# Refining a minibinder against a Paraburkholderia antitoxin-domain protein

The target is a Paraburkholderia protein containing an antitoxin Xre/MbcA/ParS toxin-binding domain. Its site spans helices, loops and strands, mixing hydrophobic patches with charged side chains.

Target sequence: MSDPHMVQGARVRKSDASMLRAARRAVFEASDWLTAEQVTRIACPDASGSSVRPDCWNAEGQIFSVRYVQQDYFPAYGLNPERQFRPVAALADVLRVFDSTKDGWHLAYWFASVNSYLDGKRPLDLLATEPGRVIVAAQEEARGVWHG

Starting 74-residue minibinder: MEEELTFEIFKKLLSSSRVEIAKRMDPREFKKKLKKFKKKASSKQDKALAEILLELYDKREKFEEEEEEEEEEE

The two are predicted to dock like this:
């Protein structure tokens, strides 16, 4: 998808830019998002720990990010506070199912959207507590098979 | 006791929809409690947690300001 908002408003249809802005707002309102610096601080609080690099986790398929106003943000629901805020293990499984077919914003929209395979719940609400259901929902999305 | 309960709540706020829980508490009083927790925190992780939660409150206000700027981008 192109990024028409970065073009002057006269050439970009306002309804398209407004809809994109509203969708991104809805993502940020649905959950908290952390910068790479914030993730590093909470996951490696000993201050000398530049060894925790969320962009490496992203490159390894353990978590994803979105780019907003020239900064990368990581989803708080993707971090496990009981394991020093390292990525939730099931997240890697979901990302593997999608196999790079969704970029960060498409992943964020999917996680924040009500899902019929989850009885109308959002994947972000179930990732930590019912990871198997979230993985199955991702598999059904990736197959392109809708039973409805 | 309240400090222990608050710490677990703050951890859950970060890992879930913090906005919904924060709506049930006066934002100014919540922010004041975060500042007290930060000063009393004995571990670096607890201090970092409190700092990040405060930054998320400030960013929420900044996010609203950035939306106004984008609408004026014409």
């Amino acid at each position: 998808m192109s990024d028409p908002h970065m073009v002057q408003g006269a050439r970009v249809r306002k309804s398209d830019a407004s809809m994109l802005r509203a969708a991104r707002r809805a993502v940020f309102e649905a959950s908290d998002w952390l910068t790479a610096e914030q993730v590093t601080r909470i996951a490696c609080p000993d201050a000398s720990g530049s060894s925790v690099r969320p962009d490496c986790w992203n490159a390894e398929g353990q978590i994803f990010s979105v780019r907003y106003v020239q900064q990368d943000y990581f989803p708080a629901y993707g971090l496990n506070p009981e394991r020093q805020f390292r990525p939730v293990a099931a997240l890697a499984d979901v990302l593997r199912v999608f196999d790079s077919t969704k970029d960060g914003w498409h992943l964020a929209y999917w996680f924040a959207s009500v899902n019929s395979y989850l009885d109308g719940k959002r994947p972000l609400d179930l990732l930590a507590t019912e990871p198997g259901r979230v993985i199955v929902a991702a598999q059904e999305e990736a197959r392109g098979v809708w039973h409805g | 006791m309240e400090e222990e309960l608050t710490f677990e709540i703050f951890k859950k706020l970060l890992s879930s929809s913090r906005v919904e829980i924060a709506k049930r508490m006066d934002p100014r009083e919540f922010k004041k409690k975060l500042k007290k927790f930060k000063k009393k925190a004995s571990s670096k992780q607890d201090k970092a947690l409190a700092e990040i939660l405060l930054e998320l409150y400030d960013k929420r206000e900044k996010f609203e300001e950035e939306e106004e700027e984008e609408e004026e981008e014409e």

All structures and binding effects here are computed, not observed in experiments. Each mutant carries substitutions in the binder and is compared with the parent, the best design so far.

## 1. L56N

Leu56, in the binder's fourth helix, rests against target Asp32 and Leu34. Asparagine is predicted to be tolerated, without improving on the parent. It hydrogen-bonds to target Gln38 and the Trp33 backbone, perhaps just repaying the lost packing.

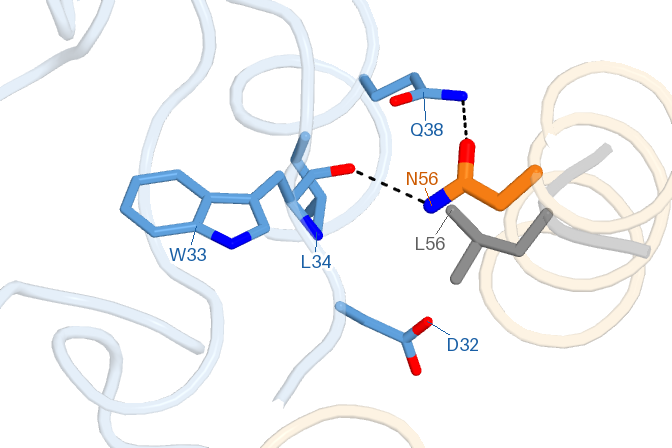
L56N near Asp32, Trp33, Leu34 and Gln38, with the old side chain gray, the new one orange and target residues blue. These views use one predicted model apiece and draw its polar contacts as dashes; the text counts only contacts that most of the models share.

## 2. S17G

Ser17, in the binder's second helix, grazes target Ala30. Glycine leaves predicted binding about the same, so the parent stays. It only brushes target Ala30, Ser31 and Asp32, suggesting that the serine contributes little.

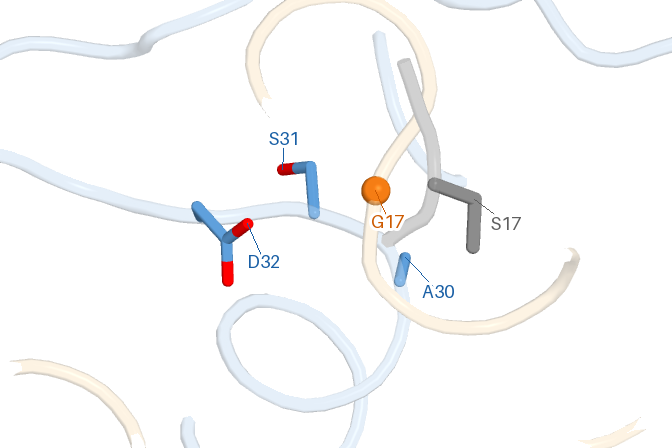
S17G beside target Ala30, Ser31 and Asp32.

## 3. S17Q and Q45R

Binder Ser17 is peripheral, while Gln45, in the fourth helix, hydrogen-bonds to the target's Ile42 backbone and touches Pro45 and Phe85. The pair is predicted to strengthen binding, and this mutant becomes the parent.

Binder Arg45 bonds to the backbones of target Ile42 and Ala43 and lies against Ile42, Pro45, Gln84 and Phe85. The binder shifts, bringing its Ser15 and Ser16 into hydrogen bonds with the target's Asp32 backbone and Asp125, respectively. Arginine's reach and multiple donors suit backbone carbonyls, and binder Gln17 makes no lasting contact, but neither substitution is tested alone.

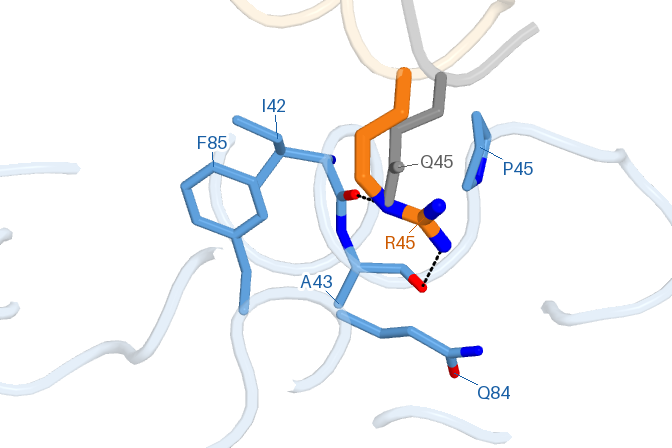
Q45R among target Ile42, Ala43, Pro45, Gln84 and Phe85.

## 4. S16L and I52T

Binder Ser16 bonds to target Asp125, and Ile52, in the fourth helix, nestles among target Leu34, Gln38, Arg41 and Ile42. This mutant is predicted to bind far more weakly and is dropped.

The binder shifts, and its Leu16 finds no stable partner. Its Thr52 hydrogen-bonds to target Arg41 but leaves Leu34. Losing the serine's hydrogen bond, the isoleucine's hydrophobic bulk, or both could be responsible.

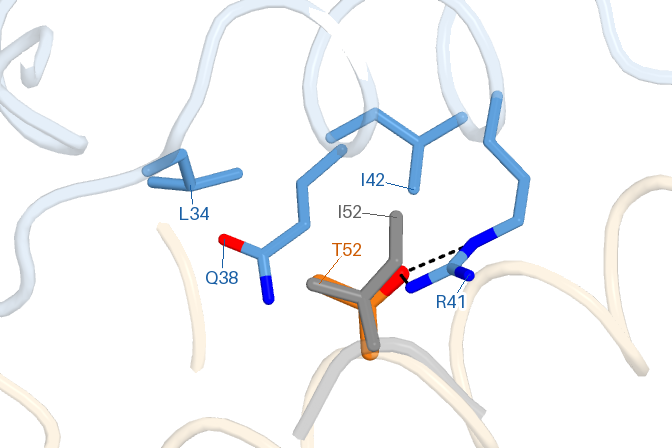
I52T among target Leu34, Gln38, Arg41 and Ile42.

## 5. I52V

This substitution trims one carbon from binder Ile52, in the same cluster. Performance in silico is essentially unchanged, and the parent stays. Valine still touches target Gln38 and Ile42, while binder Leu56 now meets target Leu34, possibly compensating.

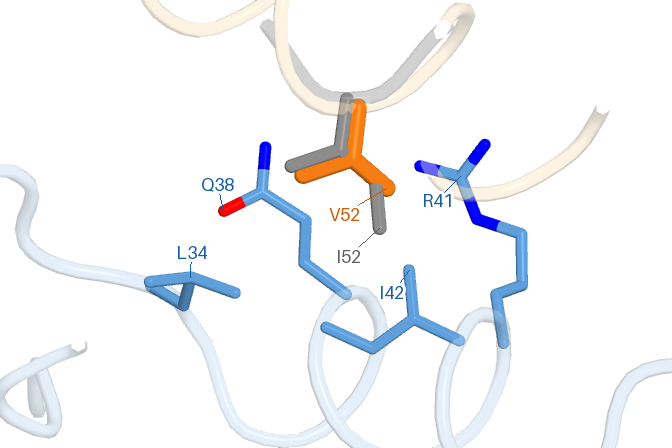
I52V among target Leu34, Gln38, Arg41 and Ile42.

## 6. E67Q

Glu67, late in the binder's fourth helix, forms a salt bridge with target Arg25. The substitution is predicted to be tolerated but is not kept. Glutamine retains the packing and hydrogen-bonds to that arginine, so the charge appears dispensable here.

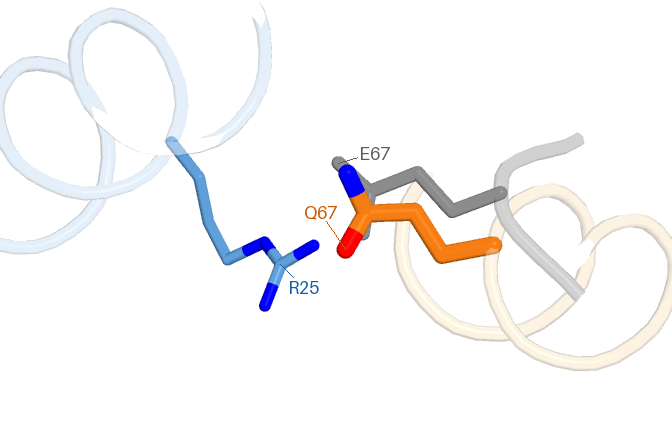
E67Q beside target Arg25.

## 7. L56N and K59R

Binder Leu56 touches target Asp32, and Lys59, a helical turn along, leans on target Tyr73. Together the substitutions outperform the parent in silico and are carried forward.

Both new side chains hydrogen-bond to target Gln38 and the Trp33 backbone, and the arginine keeps the tyrosine contact. L56N alone is neutral in the starting design, so the gain may come from the arginine or from the pair forming a shared polar network.

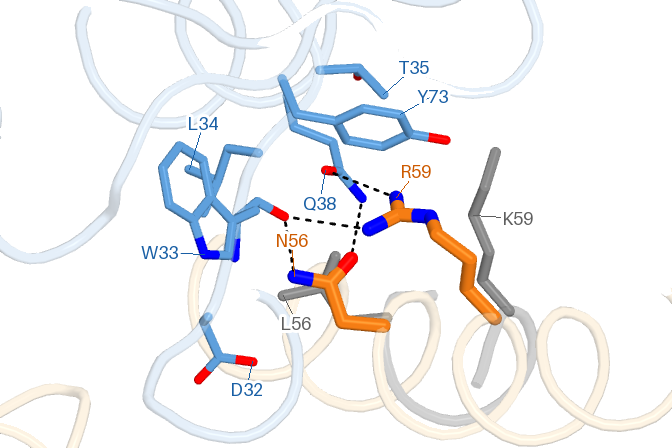
L56N and K59R near target Asp32, Trp33, Gln38 and Tyr73.

## 8. R45K and E55Q

Binder Arg45 grips the target backbone at Ile42 and Ala43, while binder Glu55 bonds to target Gln38 and pairs with Arg41. The changes are predicted to be severely damaging and are discarded.

Lysine keeps only the contact with target Phe85, and glutamine holds Gln38 but gives up the salt bridge. Either loss may matter: lysine lacks arginine's broad array of donors, and glutamine lacks glutamate's charge.

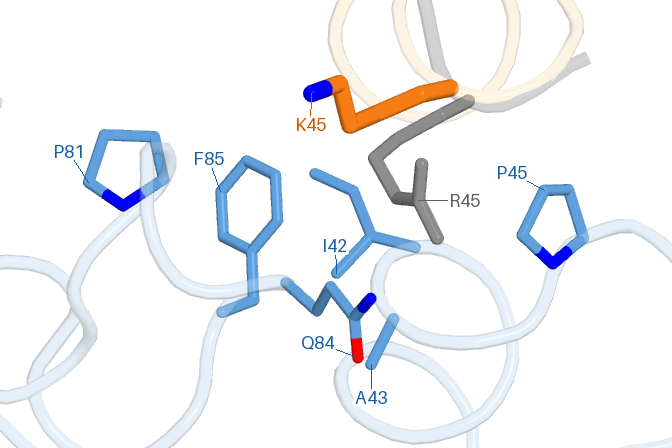
R45K near target Ile42, Ala43, Pro45 and Phe85.

## 9. V19E and I52V

Val19, in the binder's second helix, touches target Ser31, and binder Ile52 covers target Leu34, Gln38 and Ile42. By the model, this mutant is less likely to bind, so the parent stays.

The new glutamate lies near target Asp32, and the valine loses Leu34. Repulsion between the acids is a plausible cause, since I52V is tolerated in an earlier parent, though reduced packing may contribute.

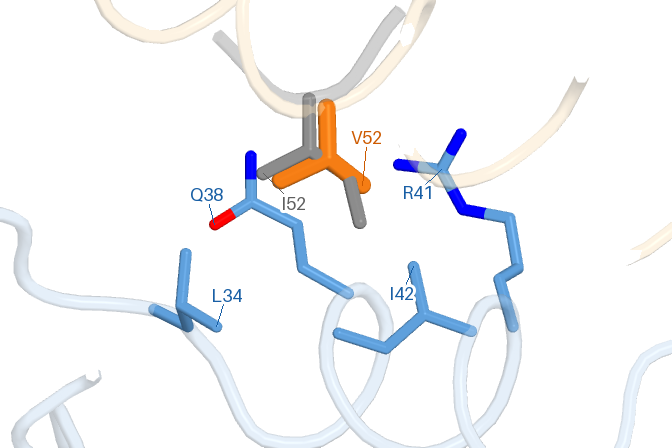
I52V beside target Leu34, Gln38, Arg41 and Ile42.

## 10. E64V

Glu64, in the binder's fourth helix, pairs with target Arg25 but also sits near target Glu29. Valine is predicted to be advantageous and is kept.

It lies against both residues, while binder Arg60 gains contact with target Phe28 and binder Glu67 pairs with target Arg24. Replacing repulsion with nonpolar packing probably outweighs the lost salt bridge.

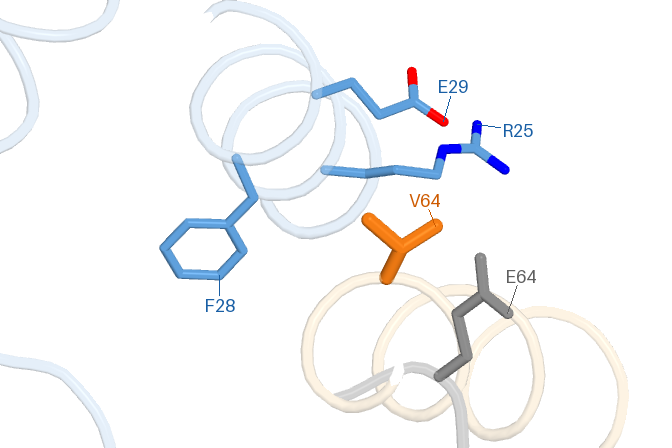
E64V near target Arg25, Phe28 and Glu29.

## 11. L53N

Leu53, in the binder's fourth helix, only skims target Asp32. The mutant is predicted to bind more tightly and becomes the parent. Asparagine is just as marginal a partner, and although binder Val19 now touches target Asp32, the contacts do not clearly explain the gain.

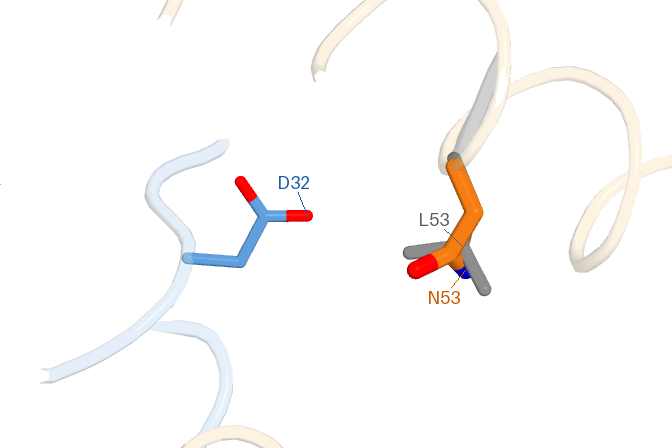
L53N beside target Asp32.

## 12. E67Q and E69K

Binder Glu67 now touches target Arg21, pairs with Arg24 and hydrogen-bonds to Tyr68, whereas binder Glu69 has no regular partner. Predicted binding holds level, and neither substitution is adopted.

Glutamine hydrogen-bonds to target Arg24 and Tyr68, and the lysine stays unengaged. A new salt bridge from binder Glu70 to target Arg24 may replace the lost one.

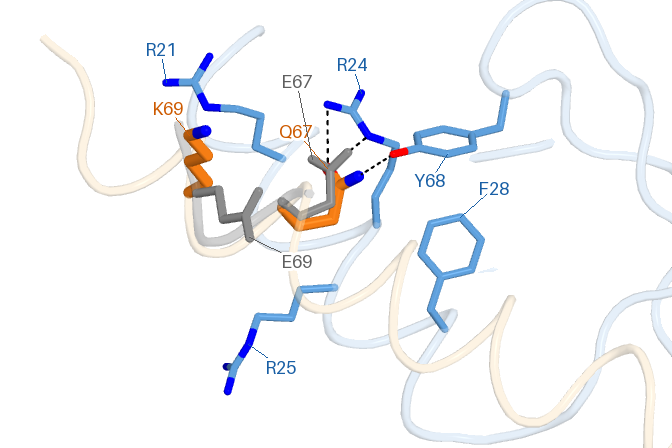
E67Q and E69K with target Arg21, Arg24, Arg25, Phe28 and Tyr68.

## 13. I52V and E67Q

Binder Ile52 contacts target Leu34, Gln38 and Ile42, and binder Glu67 engages target Arg21, Arg24 and Tyr68. The combination underperforms in silico and is dropped.

Valine keeps the same neighbors, while glutamine retains the tyrosine bond without the salt bridge. Binder Leu14, Ser15 and Val19 also lose contacts. Each substitution is tolerated alone in an earlier parent, so small costs may add up, or this parent may be less forgiving.

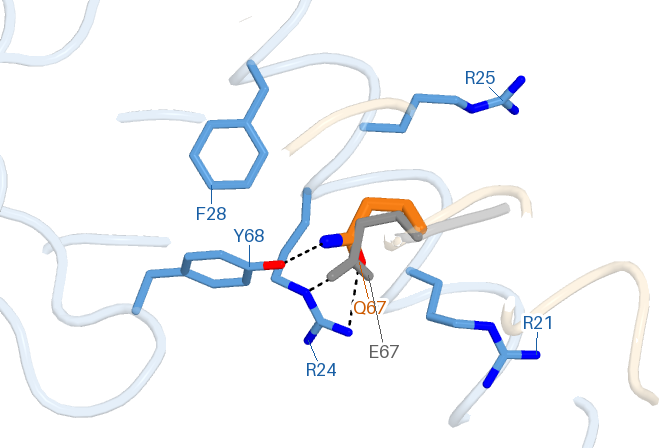
E67Q near target Arg21, Arg24, Arg25, Phe28 and Tyr68.

## 14. E2G

Glu2, in the binder's opening loop, makes no persistent target contact. Glycine is predicted to be neutral, and the parent stays. It makes none either, as expected away from the interface.

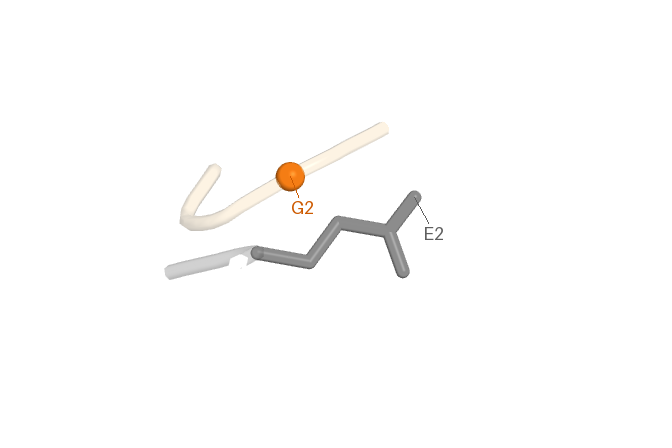
E2G, with no target residue close enough to draw.

## 15. F63E and E67Q

Phe63, in the binder's fourth helix, sits among target Phe28, Tyr68 and Tyr73, a turn from binder Glu67 and its salt bridge to target Arg24. The pair is predicted to weaken binding and is rejected.

The new glutamate lies near target Glu29, and the glutamine rests only against Arg25. Lost aromatic packing and charge repulsion are likely contributors.

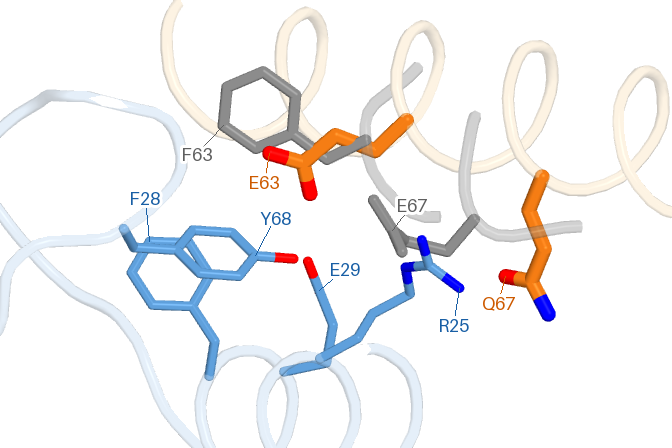
F63E and E67Q near target Arg25, Phe28, Glu29 and Tyr68, with the old binder overlaid on the new pose.

## 16. F63E

Here binder Phe63 alone is replaced within that aromatic cluster. This mutant is also predicted to bind more weakly, and the parent stays. Glutamate scarcely reaches target Arg25 and Tyr68, and binder Val64 loses its packing. A carboxylate seems a poor substitute for a ring on this surface.

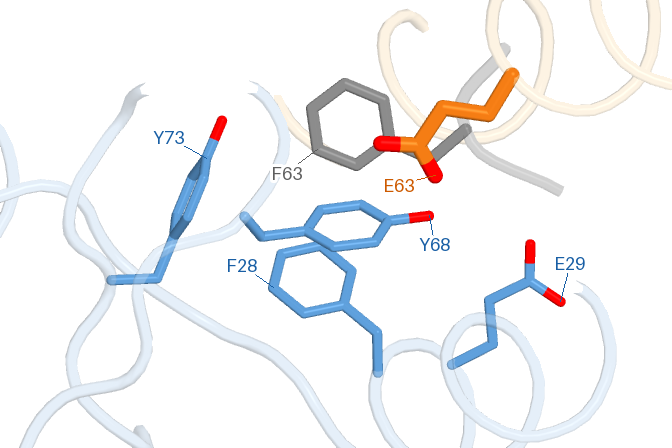
F63E near target Phe28, Glu29, Tyr68 and Tyr73.

## What this target wants from a binder

The best design is mutant 11, carrying S17Q, Q45R, L53N, L56N, K59R and E64V. It far outperforms the start in silico, and its interface is modelled with confidence.

Final sequence: MEEELTFEIFKKLLSSQRVEIAKRMDPREFKKKLKKFKKKASSKRDKALAEINLENYDRREKFVEEEEEEEEEE

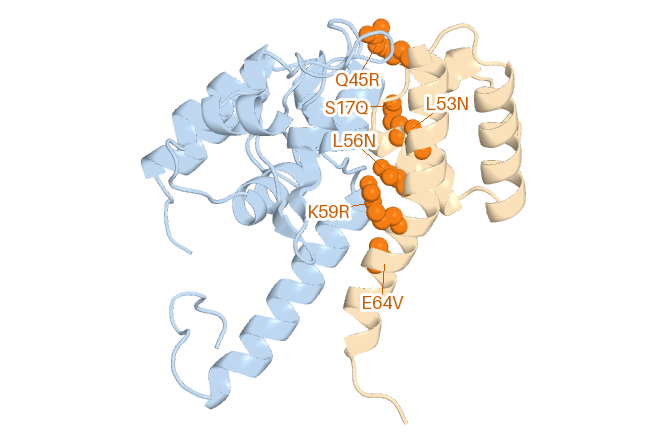
The final complex, with the target pale blue, the binder pale orange and changed side chains as orange spheres.

The predictions favor an interface carried mainly by the binder's fourth helix. Its polar contacts call for arginine at 45 to reach the target's Ile42 and Ala43 backbone, glutamate at 55 facing target Arg41, and asparagine at 56 with arginine at 59 to engage target Trp33 and Gln38. Its packing is best served by isoleucine at 52, phenylalanine at 63 against the target's aromatic cluster, and valine at 64. Serine at binder position 16 appears to suit target Asp125, and asparagine at 53 is favored for unclear reasons.

The predictions disfavor acids at binder positions 63 and 64, near target Phe28 and Glu29, and probably at 19, near target Asp32. Binder Leu16, Thr52, Lys45 and Gln55 are suspect, though each appears only in a double mutant. Valine at 52 and glutamine at 67 can be tolerated separately, but the predictions favor avoiding them together.